Researcher: The surface this nanobody covers is a patch of helices and an adjoining loop on 2-dehydropantoate 2-reductase from the Pseudomonas syringae group.

The target sequence is: MANLQQARWQKLVWNVPYNGLSALLQTSTSQLMTDPDSQALIQALMDEVVQGAQACGHALPPGFAQHLFTVTQSMPDYRPSMYHDLVEKRPLELEAIYARPLAAALAAGFNMPRVRALYQALAFIDRANRSANEE

The starting nanobody is: QVQLVESGGGLVQPGGSLRLSCAASGFTLSDYAVSWVRQAPGEGFEWVSSISKSGKTKDGDSAKGRFTTSRDDAKNTLYLQMSNLQPEDTGVYYCATILRDDSGEDVISWGQGTQVTVSS

The two are predicted to dock like this:
Amino acid sequence: MANLQQARWQKLVWNVPYNGLSALLQTSTSQLMTDPDSQALIQALMDEVVQGAQACGHALPPGFAQHLFTVTQSMPDYRPSMYHDLVEKRPLELEAIYARPLAAALAAGFNMPRVRALYQALAFIDRANRSANEE
Amino acid sequence: QVQLVESGGGLVQPGGSLRLSCAASGFTLSDYAVSWVRQAPGEGFEWVSSISKSGKTKDGDSAKGRFTTSRDDAKNTLYLQMSNLQPEDTGVYYCATILRDDSGEDVISWGQGTQVTVSS
């Protein structure tokens, strides 16, 4: 339980902000990391995911979010899978990345309001794309 | 299974040299950009250098002029040649990349790291 759940929460610390924002803002990780407002939003989203994991009983290593942020800042440019899904009008992976973690954290008494806002914006786009693809 | 394994660290005197290796398995290293990062005890990660898919390198300020990153595609291995090492270079060195794992998820992958200690 702890290893599998903790591993999933660890991946979400990166996937929530970088998959979501790259898709929503139609940009790449390097572009997100060159702007102080998007940096602050990424860090806030990471902090919510870390706290959500803690609320669910899955404490992440100390400094884990800052680790990922710093390494990403040093990595070459990257467009996450959700960016490509949105560009190609494919279904977005919103259940695993957003809906389930949000529900789990809420059931444990923790709201992730910035994560929820990002999810809601992406869900609108996902529904619009699904409607356009149905014929 | 995607894996990165760092090696080649050790104890050296100031001014010495080391060559670190990063062996990749489960994916083709040259399909991705890869970075060397390091961490001193109790501190965050510091970027050392990166190599692009095409082989172009970029160096961090602390490594510029002293470290050379290269890649051997036949061995699926990345190298960091370090020269003129100083005590400030002490830390655990990791190679890191962002890739899709076997289940199709985006992940930052790095290995267990290799310890470099520069001490008189």
């Amino acid at each position: 339980m702890a290893n599998l759940q903790q591993a999933r929460w660890q991946k979400l610390v990166w996937n929530v902000p970088y998959n979501g924002l790259s898709a929503l803002l139609q940009t790449s990780t390097s572009q997100l990391m060159t702007d102080p407002d998007s940096q602050a939003l990424i860090q806030a989203l990471m902090d919510e995911v870390v706290q959500g994991a803690q609320a669910c009983g899955h404490a992440l290593p100390p400094g884990f979010a800052q680790h990922l942020f710093t390494v990403t800042q040093s990595m070459p440019d990257y467009r996450p899978s959700m960016y490509h899904d949105l560009v190609e009008k494919r279904p977005l992976e919103l259940e695993a990345i957003y809906a389930r973690p949000l529900a789990a954290a809420l059931a444990a008494g923790f709201n992730m309001p910035r994560v929820r806002a990002l999810y809601q914006a992406l869900a609108f786009i996902d529904r619009a794309n699904r409607s356009a693809n149905e014929e | 299974q995607v894996q990165l394994v760092e090696s080649g660290g050790g104890l050296v005197q100031p001014g010495g040299s080391l060559r670190l290796s990063c062996a990749a398995s489960g994916f083709t290293l040259s399909d991705y950009a890869v970075s060397w990062v390091r961490q001193a005890p109790g501190e965050g990660f510091e970027w050392v250098s990166s190599i692009s898919k095409s082989g172009k390198t970029k160096d961090g300020d602390s490594a510029k002029g002293r470290f050379t990153t290269s890649r051997d595609d036949a061995k699926n291995t990345l190298y960091l040649q370090m020269s003129n090492l100083q005590p400030e270079d002490t830390g655990v060195y990791y190679c890191a990349t962002i890739l899709r794992d076997d289940s199709g998820e985006d992940v930052i992958s790095w290995g267990q790291g290799t310890q470099v200690t520069v001490s008189s």

What lies on that patch?

Modeller: The target's helices present W14, L68 and V71 alongside the polar K11 and S74, and the loop adds M75, P76 and Y78. The binder meets them with its three CDR loops and part of its framework. Numbering runs sequentially along each chain, without an antibody scheme. All structures and binding outcomes here are computed estimates, and none has been measured.

Researcher: Is the V107P/I108F version a better binder than the starting design?

Modeller: No, it is predicted to be far poorer. In the binder's CDR3, V107 grazes target K11 and I108 rests on target W14; afterwards, the complex cannot be placed reliably. Proline restricts the backbone and phenylalanine adds bulk, so either might disturb the loop.

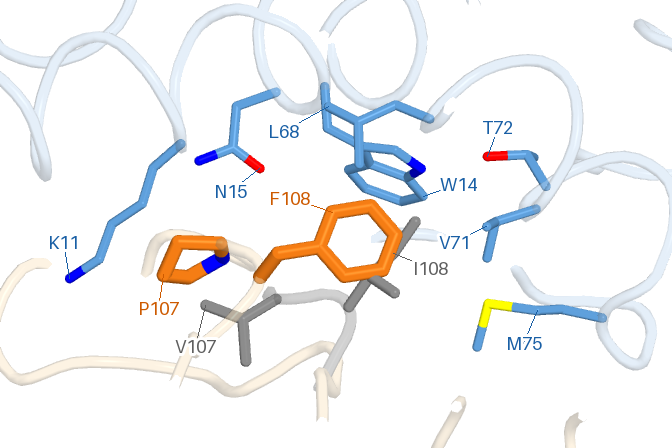
V107P/I108F near target K11 and W14, with old side chains gray, new ones orange and target residues blue. Throughout, dashed lines are the polar contacts of just the one model drawn; some don't hold up in repeat predictions, and the text doesn't count them.

Researcher: Could I98L/V107Y cost the binder some of its grip?

Modeller: No, the predicted grip tightens, and this becomes the working design. In CDR3, L98 keeps target W14 and Y78 but leaves M75, while Y107 settles against K11, plausibly laying its ring along the lysine's hydrocarbon stem. Binder R100 gains a hydrogen bond to Y78, though E105 loses its salt bridge to K11. Neither change can be credited alone.

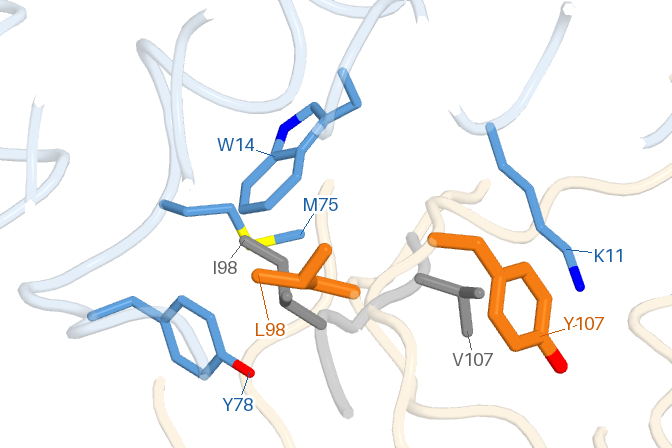
I98L/V107Y with target K11, W14, M75 and Y78.

Researcher: How is binding affected by L99I/I108A?

Modeller: Negatively, in the prediction. CDR3 position 99 has no lasting target contact with either residue. Binder I108 nestles against target W14, L68 and V71, whereas alanine only brushes L68, and binder L98 also loses Y78. An underfilled hydrophobic patch is a plausible cause.

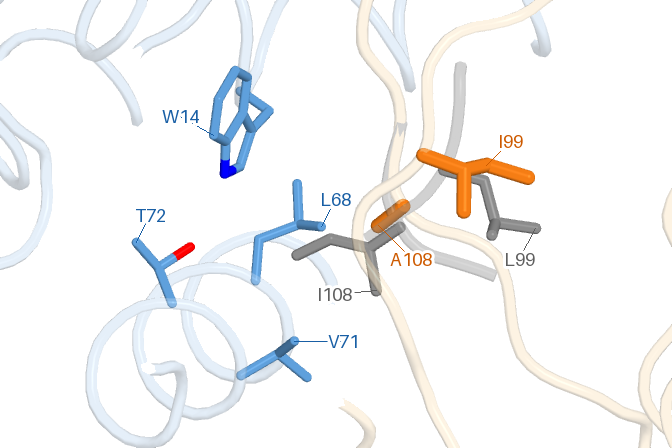
L99I/I108A with target W14, L68, V71 and T72.

Researcher: Would ordering D31S/L99I give me a better binder than I have now?

Modeller: No, a worse one is expected. Neither position 31 in CDR1 nor 99 engages the target steadily, before or after, and binder D106 even gains a hydrogen bond to target S81. The contacts don't explain this decline.

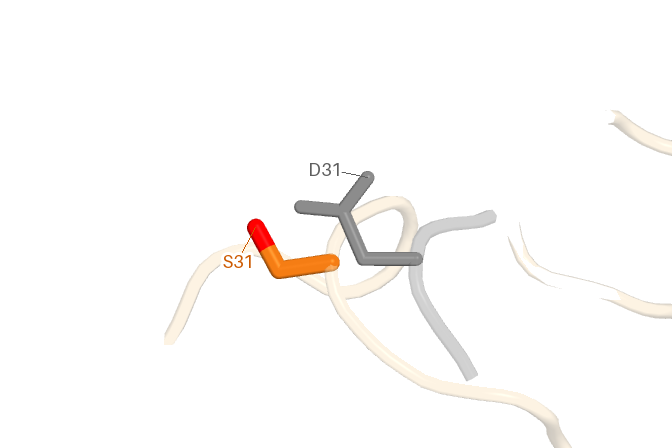
D31S, with no target residue near enough to draw.

Researcher: True or false: compared with the working design, T97M/E105N changes binding very little.

Modeller: False; predicted binding deteriorates sharply. In CDR3, T97 skims target M75, and E105 lightly touches R8, K11 and N15. The variant yields no trustworthy arrangement. Removing a negative charge beside basic residues might matter, as might fitting in the longer methionine.

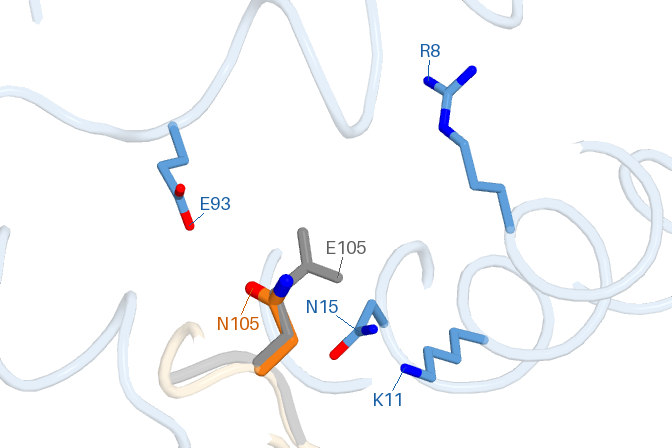
E105N with target R8, K11, N15 and E93.

Researcher: Does T97N/L98S make a better binder?

Modeller: No, a far poorer one by prediction, with no dependable placement on the target. Binder T97 only skims M75, but L98 lies against the rings of W14 and Y78. A small, polar serine probably covers those rings badly, although asparagine could contribute too.

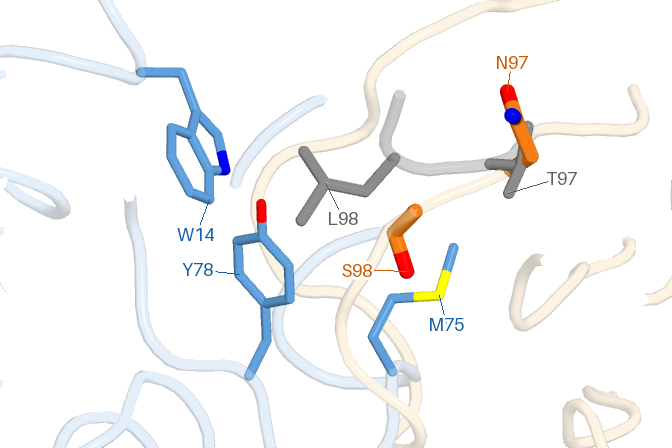
T97N/L98S laid onto the earlier design's pose, with target W14, M75 and Y78.

Researcher: Could L98I/I108A weaken the grip?

Modeller: Yes, the modelled grip loosens. Binder I98 keeps target W14 and trades Y78 for V71 and M75. A108 again gives up W14 and V71 and scarcely reaches L68. Binder V37 picks up T70, but this apparently fails to compensate for the thinner packing around the aromatic residues.

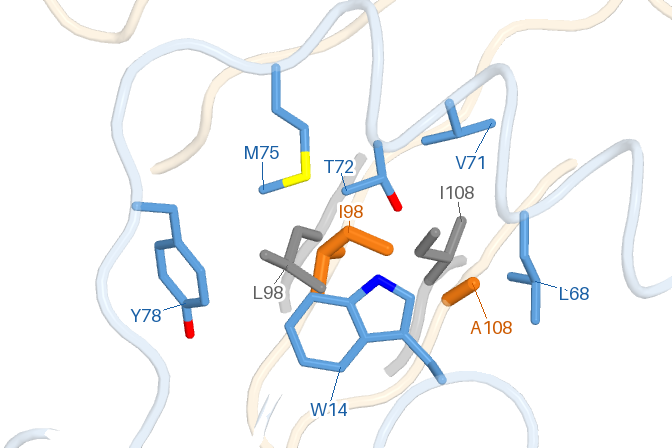
L98I/I108A with target W14, L68, V71, M75 and Y78.

Researcher: What does S35H/I108E do to binding?

Modeller: It harms predicted binding severely, leaving the docking uncertain. S35 in CDR1 hydrogen-bonds to target S74, where histidine may be too large. Glutamate at 108 would bring a charge to the greasy W14, L68 and V71 patch, which is usually costly.

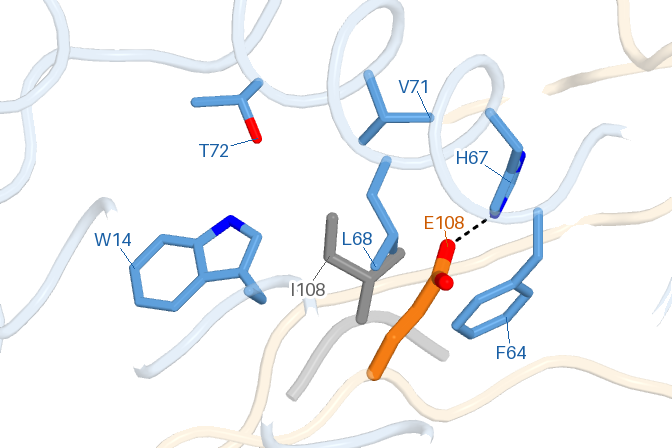
I108E with target W14, L68 and V71.

Researcher: Would ordering V34M/K56S get me a better binder?

Modeller: Yes, a far better one is predicted, and both changes join the working design. CDR1 position 34 just grazes target M75 either way, and CDR2 position 56 makes no sustained contact. Framework F45 gains a backbone hydrogen bond to target T70. That hardly explains so large a gain; an indirect effect on how the binder sits is possible.

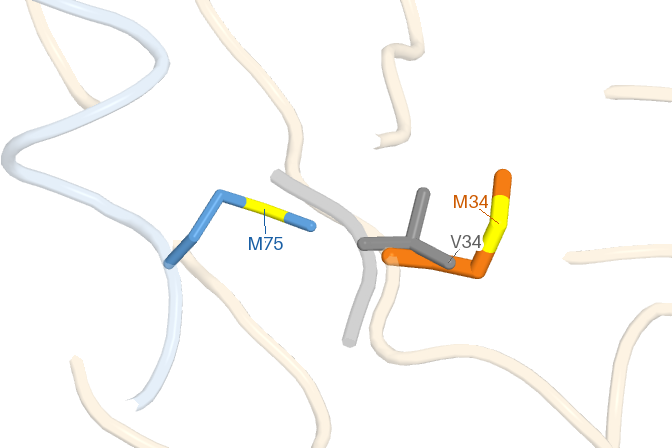
V34M beside target M75.

Researcher: True or false: S35I/R100V makes little difference to binding.

Modeller: False; computed binding falls steeply. Binder I35 exchanges the hydrogen bond to target S74 for packing against V71 and M75. In CDR3, V100 cannot make arginine's hydrogen bond to Y78. Binder F45 also loses its backbone bonds to Q66 and T70. The added hydrophobic contact seems a poor substitute for these polar links.

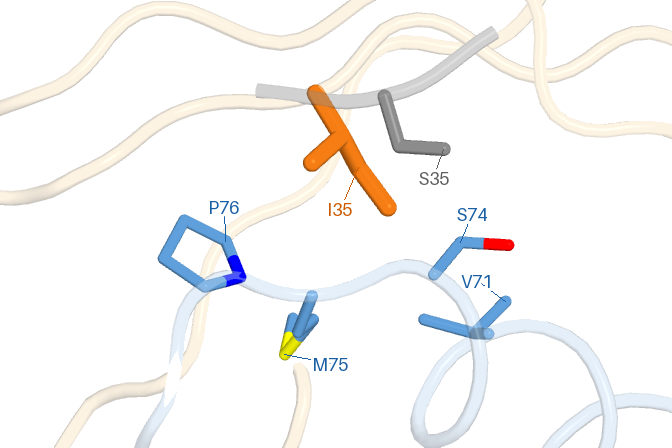
S35I with target V71, S74, M75 and P76.

Researcher: Is the M34V/L98I version better than the working design?

Modeller: No, it is predicted to bind far more poorly. Both changes restore starting residues. Binder V34 loses its faint touch on target M75, while I98 adds M75 to W14 and Y78. Binder F45 again loses its backbone bonds to Q66 and T70, suggesting that these positions influence how the framework sits.

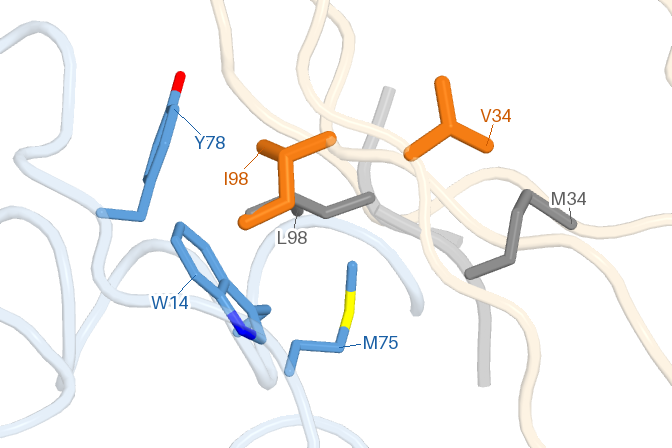
M34V/L98I with target W14, M75 and Y78.

Researcher: Could S50R/L98S cost some grip?

Modeller: Yes, the predicted grip loosens greatly, and no convincing complex emerges. S50 in CDR2 hydrogen-bonds to the backbone of target S74, a close approach that arginine may crowd. Serine at 98 again removes a hydrophobic partner for W14 and Y78, though it is never tested alone.

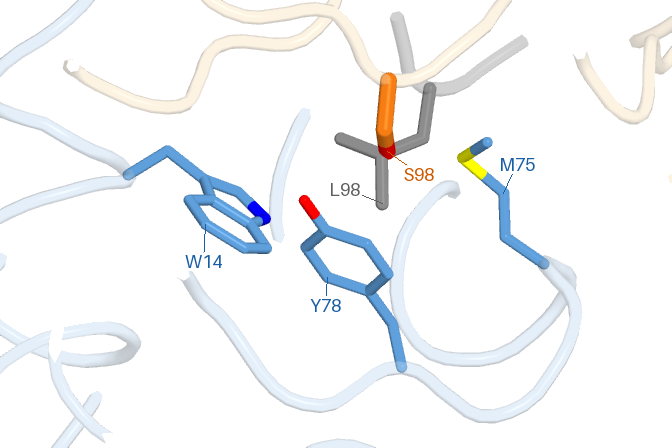
L98S with target W14, M75 and Y78.

Researcher: How does binding respond to D106I/I108V?

Modeller: Very negatively, according to the prediction. In CDR3, I106 still lies against target W14 and Y78 but loses aspartate's hydrogen bond to Y78 and its backbone bond to N15. The shorter V108 keeps only L68, losing W14 and V71. Despite new contacts elsewhere, both losses plausibly count.

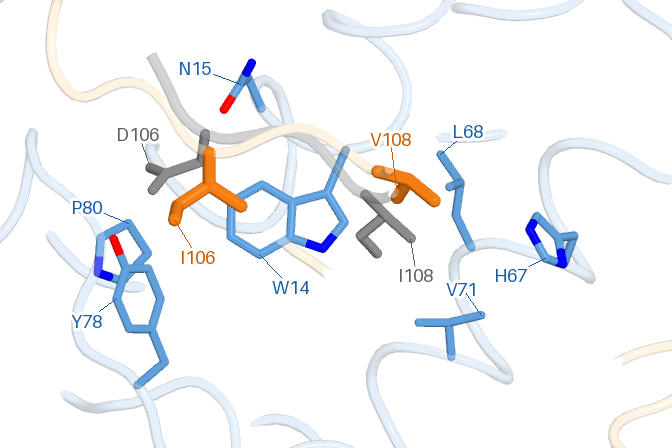
D106I/I108V with target W14, N15, L68, V71 and Y78.

Researcher: If I order S50T/D106E, do I get a better binder?

Modeller: Yes, a better one is expected, and it becomes the working design. Binder T50 preserves the bond to target S74's backbone. E106 keeps aspartate's contacts, adds packing on P80, and hydrogen-bonds to N19 and the backbone of S81, while binder R100 loses its bond to Y78. The longer acid may reach partners that aspartate had in the starting design, but threonine's share is unknown.

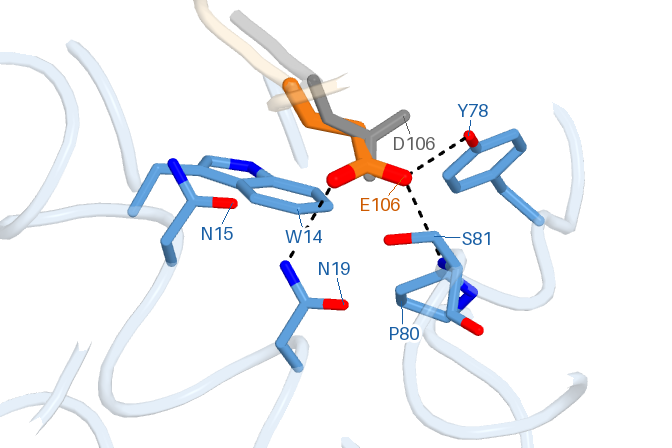
D106E with target W14, N15, N19, Y78, P80 and S81.

Researcher: True or false: M34I/I108L leaves binding much as it is.

Modeller: False; modelled binding deteriorates greatly. Binder I34 no longer brushes target M75. L108 keeps L68 and V71 but swaps W14 for H67, and binder L98 loses Y78. Leucine matches isoleucine in size, so branching may matter here, unless losing methionine is responsible.

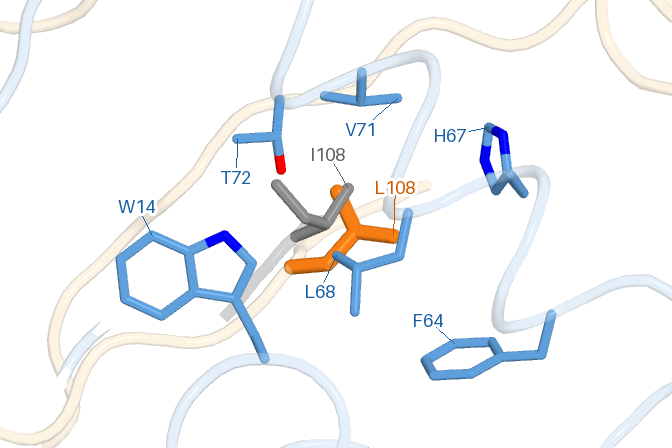
I108L with target W14, H67, L68 and V71.

Researcher: Is the R100M/E106I version the better binder?

Modeller: No, it is predicted to be far poorer, without a reliable binding position. Binder R100 now only grazes target Y78 and S81, but E106 bonds through its side chain to N19, Y78 and the S81 backbone. Isoleucine cannot do that, a likely contributor to the loss.

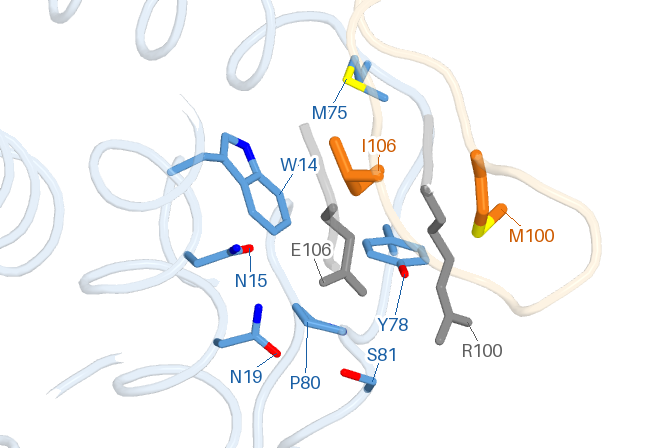
R100M/E106I with target W14, N15, N19, Y78 and S81.

Researcher: Could T50V/L98W cost any grip?

Modeller: Yes, a great deal in the prediction, and the complex's geometry becomes uncertain. Valine resembles binder T50 in shape but lacks a hydroxyl for the target's S74 backbone. Tryptophan may overfill the space L98 occupies beside W14 and Y78.

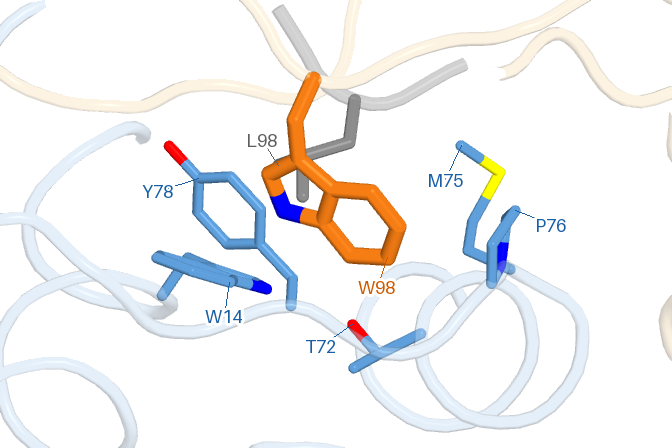
L98W with target W14, M75 and Y78.

Researcher: Which design comes out best overall?

Modeller: The one carrying V34M/S50T/K56S/I98L/D106E/V107Y. It is predicted to bind far better than the start, with a confidently modelled interface.

Its sequence is: QVQLVESGGGLVQPGGSLRLSCAASGFTLSDYAMSWVRQAPGEGFEWVSTISKSGSTKDGDSAKGRFTTSRDDAKNTLYLQMSNLQPEDTGVYYCATLLRDDSGEEYISWGQGTQVTVSS

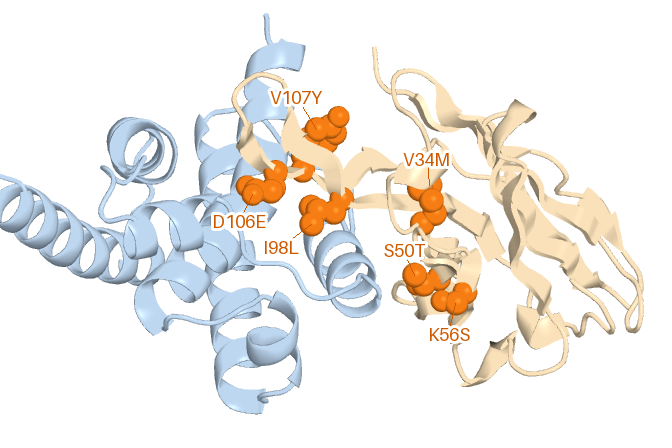
The final complex, target pale blue and binder pale orange, with side chains that differ from the start as orange spheres.

Researcher: So what does this target want from a binder?

Modeller: The predictions favor medium-sized hydrophobic side chains around target W14: binder L98, which also meets Y78, and I108, which also meets L68 and V71. Beside them, they favor an acid at binder 106, with glutamate bonding to N19, Y78 and S81, and small hydroxyl residues at 35 and 50 facing S74.

At the edge, binder Y107 rests on target K11, while D101 and E105 pair with K11 and R8. Framework F45, W47 and W110 cover the stretch from G63 to S74. M34 and S56 are worth keeping together, though their contacts don't explain the predicted benefit.

The predictions argue against shrinking, enlarging or adding polarity at 98 and 108, putting hydrophobic residues at 35, 50 or 106, and crowding S74. Even swaps between leucine and isoleucine deserve caution. Since every step pairs changes, these preferences for individual positions remain inferences.